The target is a bacterial response regulator: MDSPIALIVEDERDLADIFAMALRSAGFEVETVQSGNAALARLDEIAPDLVVLDLHLPGVGGATILRHIREDARLAATRVIVATADDRTAELLQDQADLVLIKPVSLNQLRDLSTRLGSTTSPNRDEGAGDNAPRAEA

The starting binder is a nanobody (VHH): QVQLVESGGGLVQPRGSLRLSCAASGFTFSNYAMSWYRQAPGKEREMVSTINASGSSTNYSDSVKGRFTISRDNAKNTVYLHMNSLKPEDTAVYYCNAIRGFFTPWGQGTQVTVSS

In silico complex, binder last:
């Protein structure tokens, strides 16, 4: 079974490193991009299980990236956590994101939420791990 | 109360066709991408097809591409899987699913059996 993949979209390196530590602790293989354009390019190449998306990015903004993800059926199972500094932006995006977190976001908070989202996005069963989706003909 | 109810499964001859339906209730269906998964005995559950919320984008696994078509009717809160050119290896329990946030409802599944 492959480890789930997380893509971090964050232009501040120190914050991206904190996010990466949190997501690795949650069991993800982590990639980081530092611009919206790099994020769009990478999303055309992979279908991550989780994206952590800072809205304030150079170039293409985070809302555009979120819309791109939501309009592409290949990325429909990709979970998106948006990190933002204000409540008004959070309200505007709540219909498109899986979670919206108001900054500051702690390492423990992100780890715990990512773990919970990761357990709901794993459609494949592996040996020894229970995915208890119901069966019509058991 | 959130429900997904699959129907339309059954026994079918090879190269036959079936249409599966998944009726949704208890949430705003038109806001969610919908997927079909299948699981054969002793195998992992695998993605078959996905459709975005508006129905404008679809995706298929390589094993069903060209044979299966996903569609949705947002007025009826229903997603469909039209299965053509069925093969014995398509035999499985088929499930529909919607995913957003911690909300990941699965249906109970519908059995499709393609005679060998």
């Amino acid at each position: 079974m492959d480890s789930p993949i997380a893509l971090i979209v964050e232009d501040e390196r120190d914050l991206a490193d904190i996010f990466a530590m949190a997501l690795r602790s949650a069991g993800f293989e982590v990639e980081t991009v530092q611009s919206g354009n790099a994020a769009l390019a990478r999303l055309d190449e992979i279908a991550p299980d989780l994206v952590v998306l800072d809205l304030h990015l150079p170039g293409v903004g985070g809302a555009t990236i979120l819309r791109h993800i939501r309009e592409d059926a290949r990325l429909a199972a990709t979970r998106v956590i948006v990190a933002t500094a204000d409540d008004r932006t959070a309200e505007l995006l709540q219909d498109q994101a899986d979670l919206v977190l108001i900054k500051p976001v702690s390492l423990n908070q992100l780890r715990d939420l990512s773990t919970r989202l990761g357990s709901t996005t794993s459609p494949n069963r592996d040996e020894g791990a229970g995915d208890n989706a119901p069966r019509a003909e058991a | 109360q959130v429900q997904l109810v699959e129907s339309g499964g059954g026994l079918v001859q090879p190269r036959g066709s079936l249409r599966l339906s998944c009726a949704a209730s208890g949430f705003t269906f038109s806001n969610y991408a919908m997927s079909w998964y299948r699981q054969a005995p002793g195998k992992e559950r695998e993605m078959v097809s996905t459709i975005n919320a508006s129905g404008s984008s679809t995706n298929y696994s390589d094993s069903v591409k060209g044979r299966f078509t996903i569609s949705r009717d947002n007025a009826k809160n229903t997603v469909y899987l039209h299965m053509n050119s069925l093969k014995p290896e398509d035999t499985a329990v088929y499930y529909c699913n919607a995913i957003r946030g911690f909300f990941t409802p699965w249906g109970q599944g519908t059995q499709v059996t393609v005679s060998s």

The site takes in a helical stretch of the target around E71 and A73, the strand residue R79, and loops bearing the acidic D95 and D98. At the start, the nanobody's CDR2 lies against target residues 71 to 74. In CDR3, R100 hydrogen-bonds to the backbone of target D95, and F102 rests on target L99, R116 and L117. Framework residues Y37 and E44 reach P123 and N124 in the target's tail.

Residues are numbered sequentially along each chain, without an antibody numbering scheme. All structures and binding effects are computed rather than measured. Each design makes one mutation in the parent sequence, the best nanobody up to that point.

Benchmarked against the starting sequence, the G101->S variant in CDR3 ranks higher for predicted binding. The glycine backbone hydrogen-bonds to target R79 and D98, whereas serine holds no steady contact. The pose shifts: binder T50, I99 and R100 settle against target A73, A76 and R70, respectively, while R100 loses its bond to D95 and F102 leaves target L99 and R116. Serine restricts the backbone more than glycine does, so the gain may come from reshaping the loop. This design becomes the parent sequence.

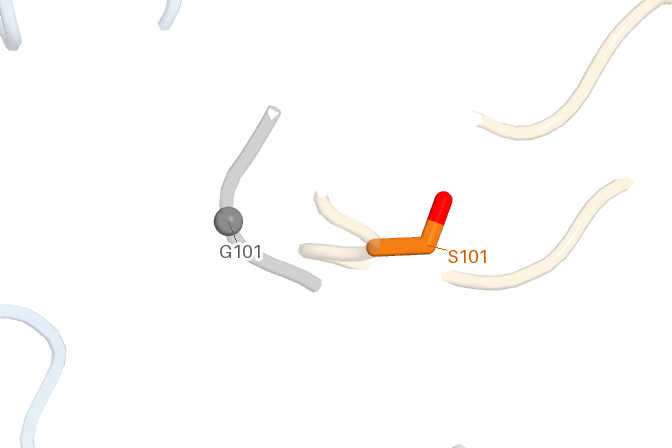
G101->S with the old binder laid onto the new pose, the old residue gray and the new one orange; target residues, blue in the close-ups, are too distant to appear here. Each close-up shows one of several predicted models, with close polar atoms joined by dashes; the description keeps to bonds found in a majority of the models.

The predicted effect of F102->W, also in CDR3, is to leave target engagement about the same. In the parent sequence the phenylalanine has no stable partner, while the larger indole lies against target L117 and T120 in a shifted pose. The added contact brings no apparent net benefit, and F102 stays.

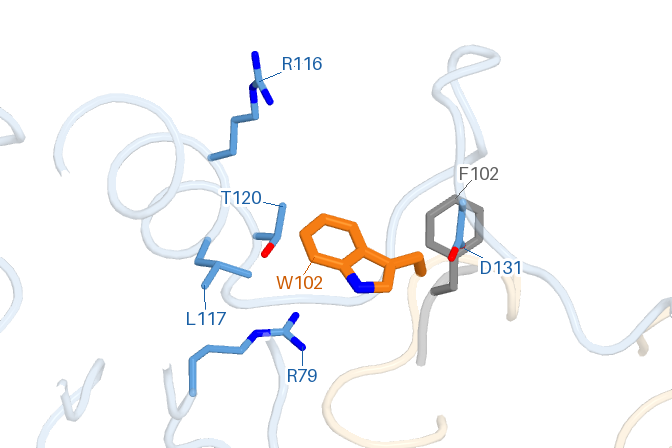
F102->W near target R79, R116, L117, T120 and D131, with the old binder laid onto the new pose.

Following S57->T in CDR2, the target is expected to be bound far worse than by the parent sequence. Serine fits against target D72 and A73 and hydrogen-bonds to the A73 backbone. With threonine, no reliable pose emerges. The hydroxyl is preserved, so the extra methyl group may be hard to accommodate this close to the target's main chain.

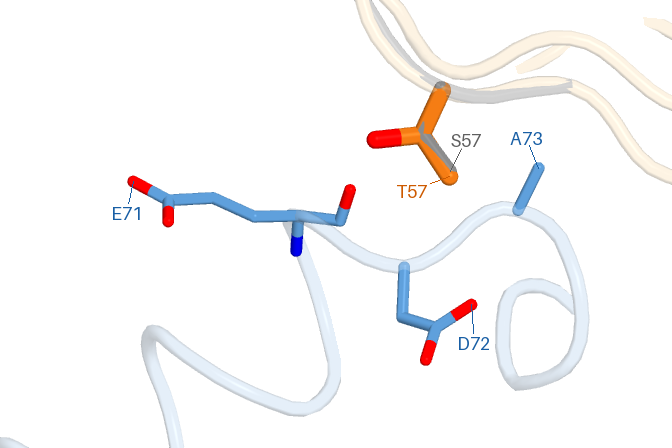
S57->T beside target E71, D72 and A73, with the variant laid onto the parent's pose.

Set against the parent sequence, the CDR3 variant I99->L ranks far lower for predicted binding. Isoleucine covers the small nonpolar side chains of target A76 and A77, but the leucine variant cannot be placed with confidence. The two residues are isomers, which suggests that the position of the branch matters, either for packing or for loop shape.

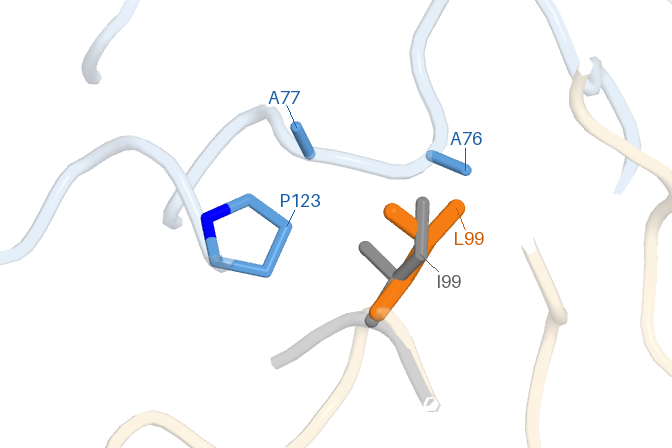
I99->L near target A76, A77 and P123, with the variant laid onto the parent's pose.

With P105->L, at the end of CDR3, modelled engagement falls sharply. Proline only grazes target N132, and the leucine variant has no dependable pose. So faint a contact does not explain the loss, but the proline ring may help by constraining the loop.

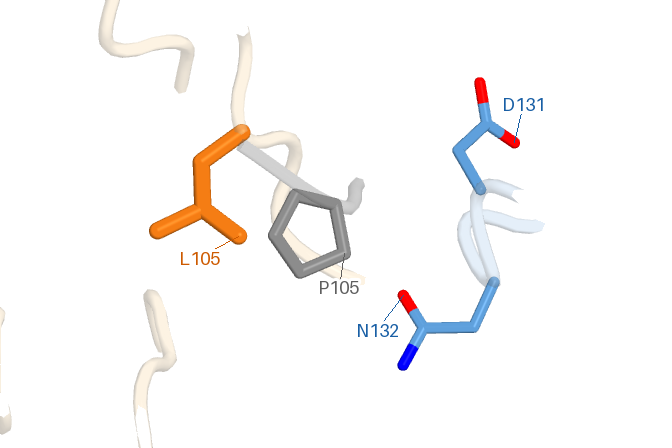
P105->L near target D131 and N132, with the variant laid onto the parent's pose.

After T104->R in CDR3, the target is predicted to be bound far better than by the parent sequence. Threonine has no lasting contact. Arginine forms a salt bridge with target D98, hydrogen-bonds to the A77 backbone and packs against A77 and R79. Its long chain and flat guanidinium group can serve several partners at once, which apparently outweighs the nearby positive charges of target R70 and R79.

As the pose shifts, binder I99 leaves A76 and A77, but R100 regains its bond to the D95 backbone and moves its charge away from R70. Framework Y37 and E44 again meet target P123 and N124, and in this pose Q39, R45 and Y95 also hold the target's tail at P134 and A136. T104->R joins G101->S in the parent sequence.

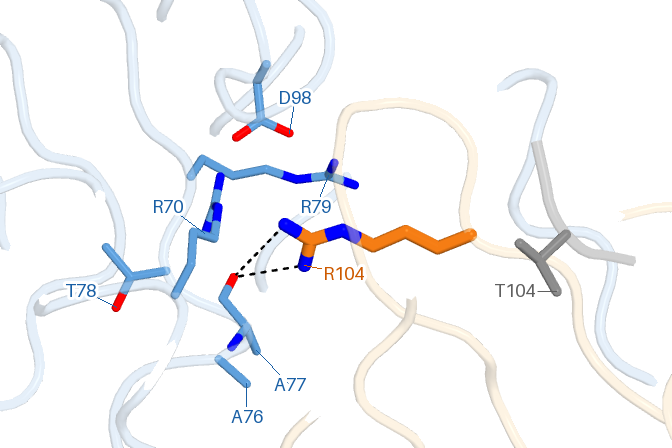
T104->R among target R70, A76, A77, T78, R79 and D98, with the old binder laid onto the new pose.

Benchmarked against this new parent sequence, the R104->S variant ranks far lower for predicted binding. Serine is probably too short to bridge target A77 and D98, and it keeps no steady contact. Binder I99 returns to A76 and R100 to the like-charged R70, while Q39, E44 and R45 lose their contacts with the tail.

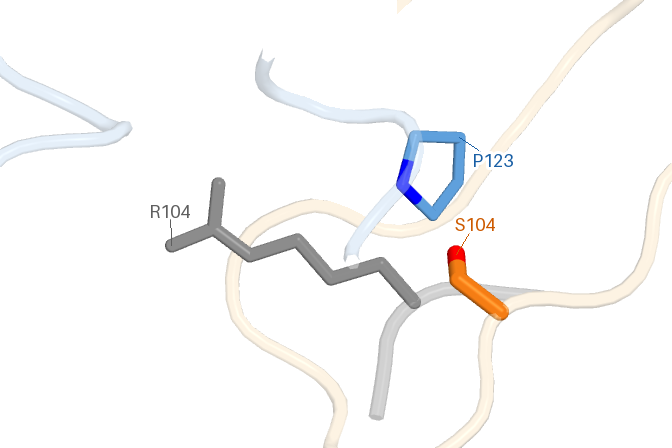
R104->S near target P123, with the old binder laid onto the new pose.

The computed effect of R104->N is a large drop in engagement. Asparagine can donate hydrogen bonds, but it lacks the reach and charge with which arginine pairs with target D98. No convincing pose is found.

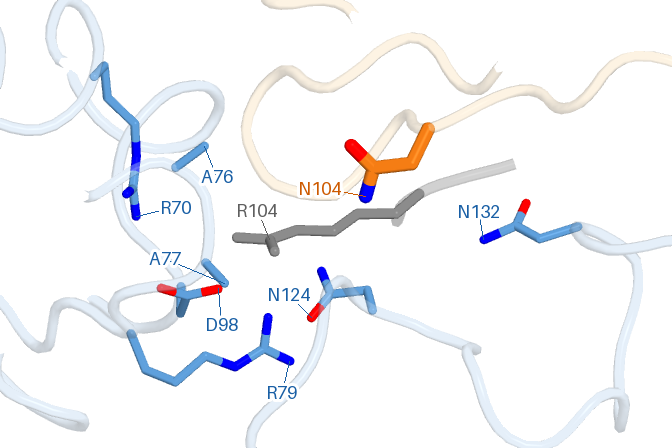
R104->N with target R70, A76, A77, R79, D98, N124 and N132.

Following R100->K in CDR3, binding is expected to be much weaker than with the parent sequence. Arginine makes both a salt bridge and a hydrogen bond with target D95, and its own backbone bonds to R70. Lysine merely brushes D98. Binder S57 gains packing on A73, but the shifted pose loses tail contacts. Since the charge is unchanged, the guanidinium's broader hydrogen-bonding pattern is probably what suits D95.

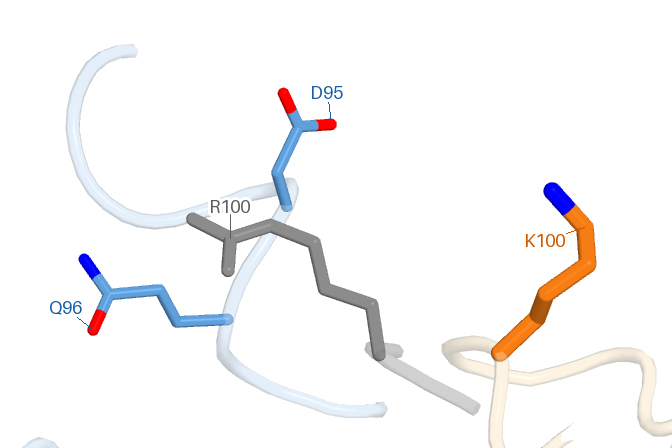
R100->K near target D95 and Q96.

Compared with the parent sequence, the R104->Q variant ranks far lower for predicted binding, and its placement is uncertain. Glutamine reaches farther than asparagine, but a neutral amide cannot replace the salt bridge to target D98.

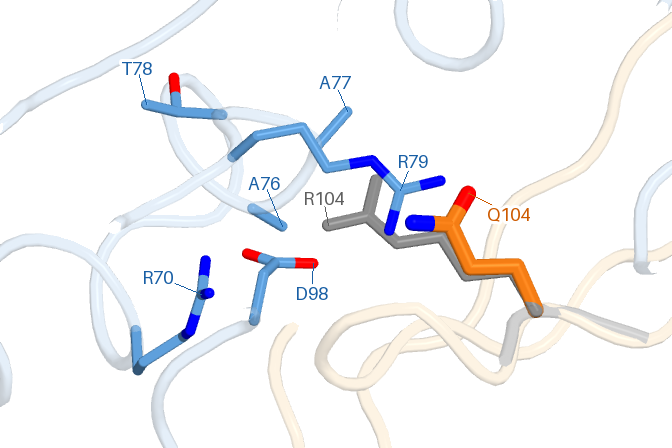
R104->Q among target R70, A76, A77, T78, R79 and D98, with the variant laid onto the parent's pose.

Under R104->D, modelled engagement is greatly reduced, with no trustworthy pose. An acid might seem to suit target R70 and R79, but it gives up arginine's bonds to A77 and D98 and could repel the latter. Neutral replacements also fare poorly, so repulsion need not be the main cause.

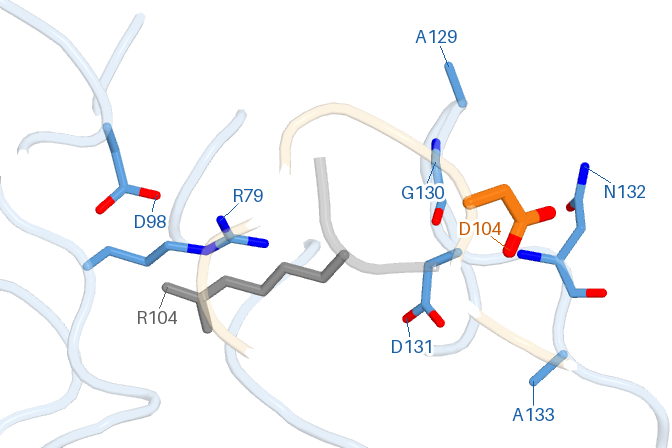
R104->D near target R79, D98 and residues 129 to 133, with the variant laid onto the parent's pose.

After R104->K, the target is predicted to be held far less well than by the parent sequence. Lysine keeps the charge and much of the length, yet forms no stable contact in place of those with target A77, R79 and D98. Binder I99 falls back onto A76 and A77, and Q39, R45 and Y95 lose contacts with the tail. Charge alone appears insufficient here, as at position 100.

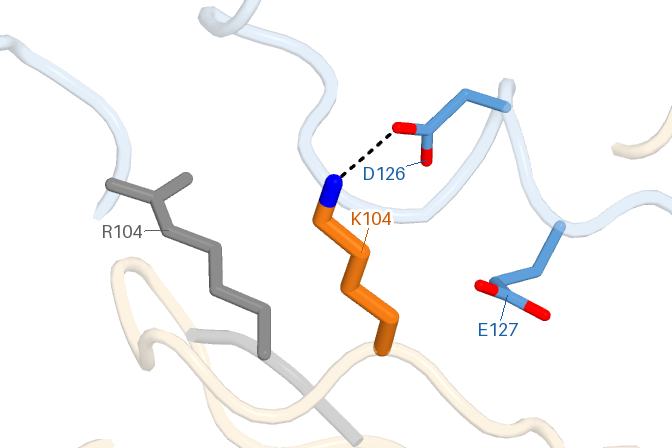
R104->K near target D126 and E127, with the old binder laid onto the new pose.

The R104->V variant ranks far below the parent sequence in predicted binding. Short and nonpolar, valine offers nothing to target D98 or the A77 backbone and finds no steady partner. Binder I99 returns to the two alanines, R100 approaches target R70, and tail contacts are lost.

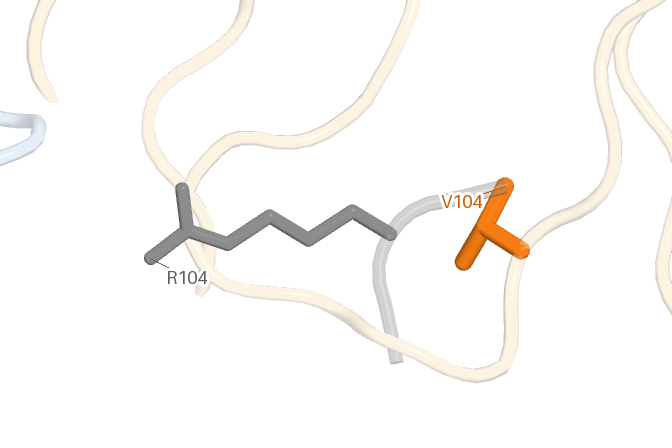
R104->V with the old binder laid onto the new pose and no target residue close enough to draw.

The predicted effect of R104->G on engagement is a steep decline. Removing the side chain removes its links to target A77, R79 and D98, and the nanobody adopts a different pose. This suggests that the arginine helps set the binder's orientation.

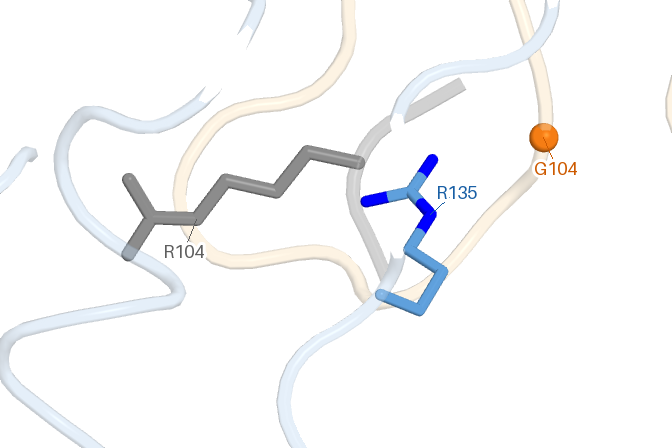
R104->G near target R135, with the old binder laid onto the new pose.

Following F103->W in CDR3, the target is expected to be bound far worse than by the parent sequence. Phenylalanine only skims target G130, and tryptophan has no persistent contact. The larger effects lie elsewhere: despite new packing by binder S57 and I99, R100 loses both its bonds to target D95. The bulkier ring may disturb the loop that presents that arginine.

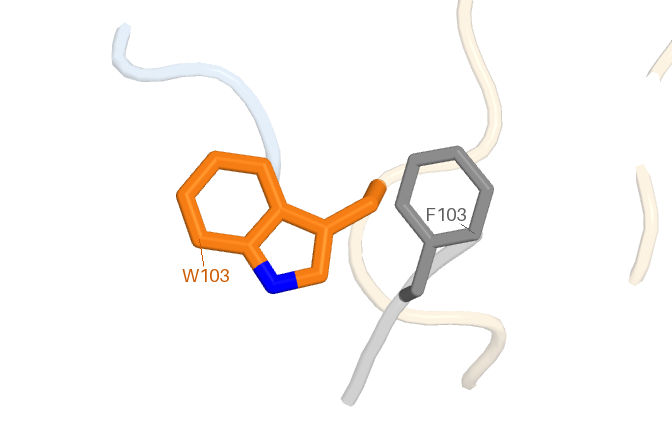
F103->W with the old binder laid onto the new pose and no target residue close enough to draw.

Benchmarked against the parent sequence, the CDR2 variant T50->N ranks far lower for predicted binding. Threonine rests on target A73. Asparagine keeps that contact, adds one with A76 and hydrogen-bonds to the A73 backbone. However, the pose shifts, and binder Q39, R45 and Y95 lose contacts with target P134 and A136. The local gain seems to cost more across the rest of the interface.

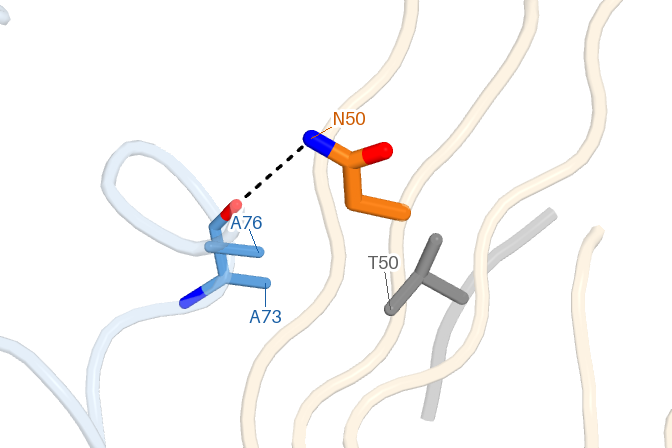
T50->N beside target A73 and A76.

With F103->L, computed engagement drops substantially. Leucine trades the slight touch on target G130 for equally faint ones on D126, G128 and A129. Binder R100 moves against target R70, and framework contacts with P134 and A136 are lost. Both a larger and a smaller residue fare poorly, so phenylalanine may support the conformation of CDR3.

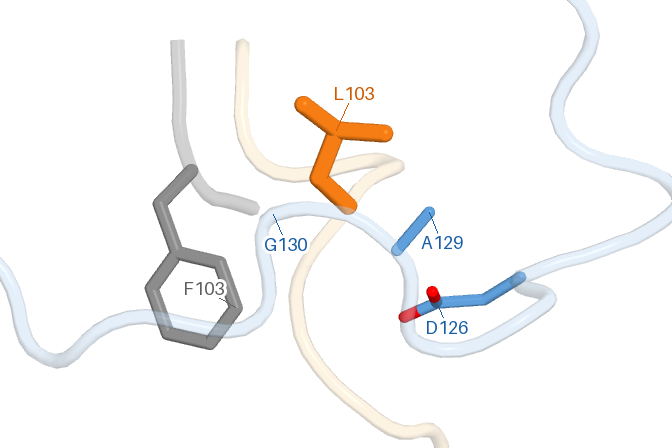
F103->L near target D126, A129 and G130, with the old binder laid onto the new pose.

After R104->Y, binding is predicted to be far weaker than with the parent sequence. Tyrosine is long and carries a hydroxyl, but it is uncharged and reproduces none of arginine's contacts with target A77, R79 and D98. Binder S57 and I99 gain packing around the target helix, while Q39, E44 and R45 release the tail. Size evidently cannot stand in for the guanidinium.

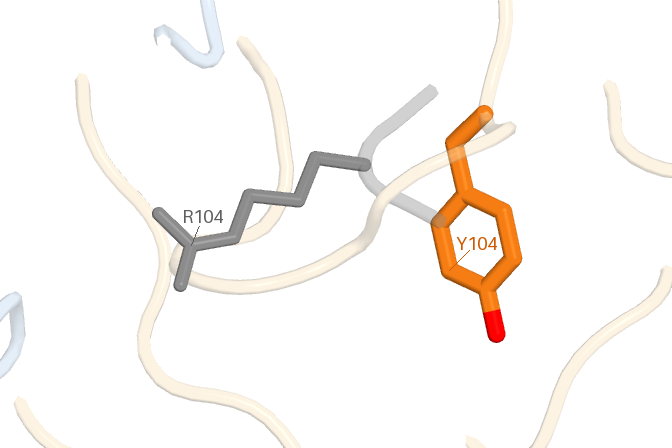
R104->Y with the old binder laid onto the new pose and no target residue close enough to draw.

The best design overall carries G101->S and T104->R, and is predicted to bind far better than the starting nanobody, with moderate confidence in its modelled interface: QVQLVESGGGLVQPRGSLRLSCAASGFTFSNYAMSWYRQAPGKEREMVSTINASGSSTNYSDSVKGRFTISRDNAKNTVYLHMNSLKPEDTAVYYCNAIRSFFRPWGQGTQVTVSS

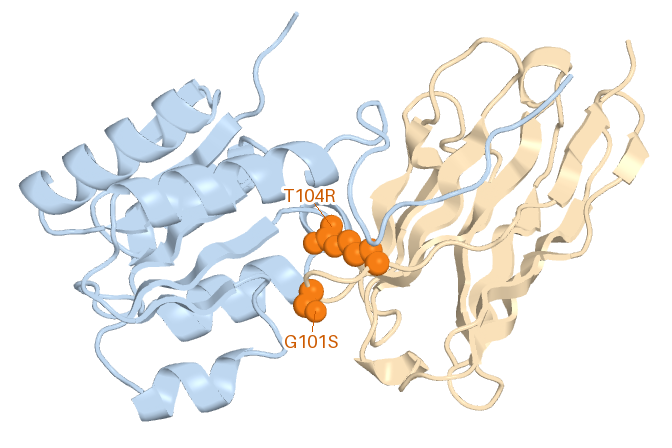
The final complex, with the target pale blue, the binder pale orange and the side chains that differ from the start as orange spheres.

For this target, the predictions favor two arginines in CDR3: R104 to join target D98 and the A77 backbone, and R100 to pair with D95. Lysine replaces neither, and the small, amide, acidic, aliphatic and aromatic residues tried at 104 all fall well short. Between the arginines, serine is preferred to glycine at 101. In the final pose, the backbones of S101 and F102 bond to target R79, and F102 also bonds to D98 and packs on L117. Tryptophan at 102 showed no advantage when tried.

In CDR2, the predictions favor keeping the compact T50 and S57 against target A73, alongside N52 and N59 at E71 and R74. Framework Y37, Q39, E44, R45, Y95 and W106 complete the modelled interface along the target's tail. Binder I99, F103 and P105 are best left alone, although they touch the target little in the final pose. Above all, the predictions argue against adding a local contact at the expense of the pose that engages D95, D98 and the tail together.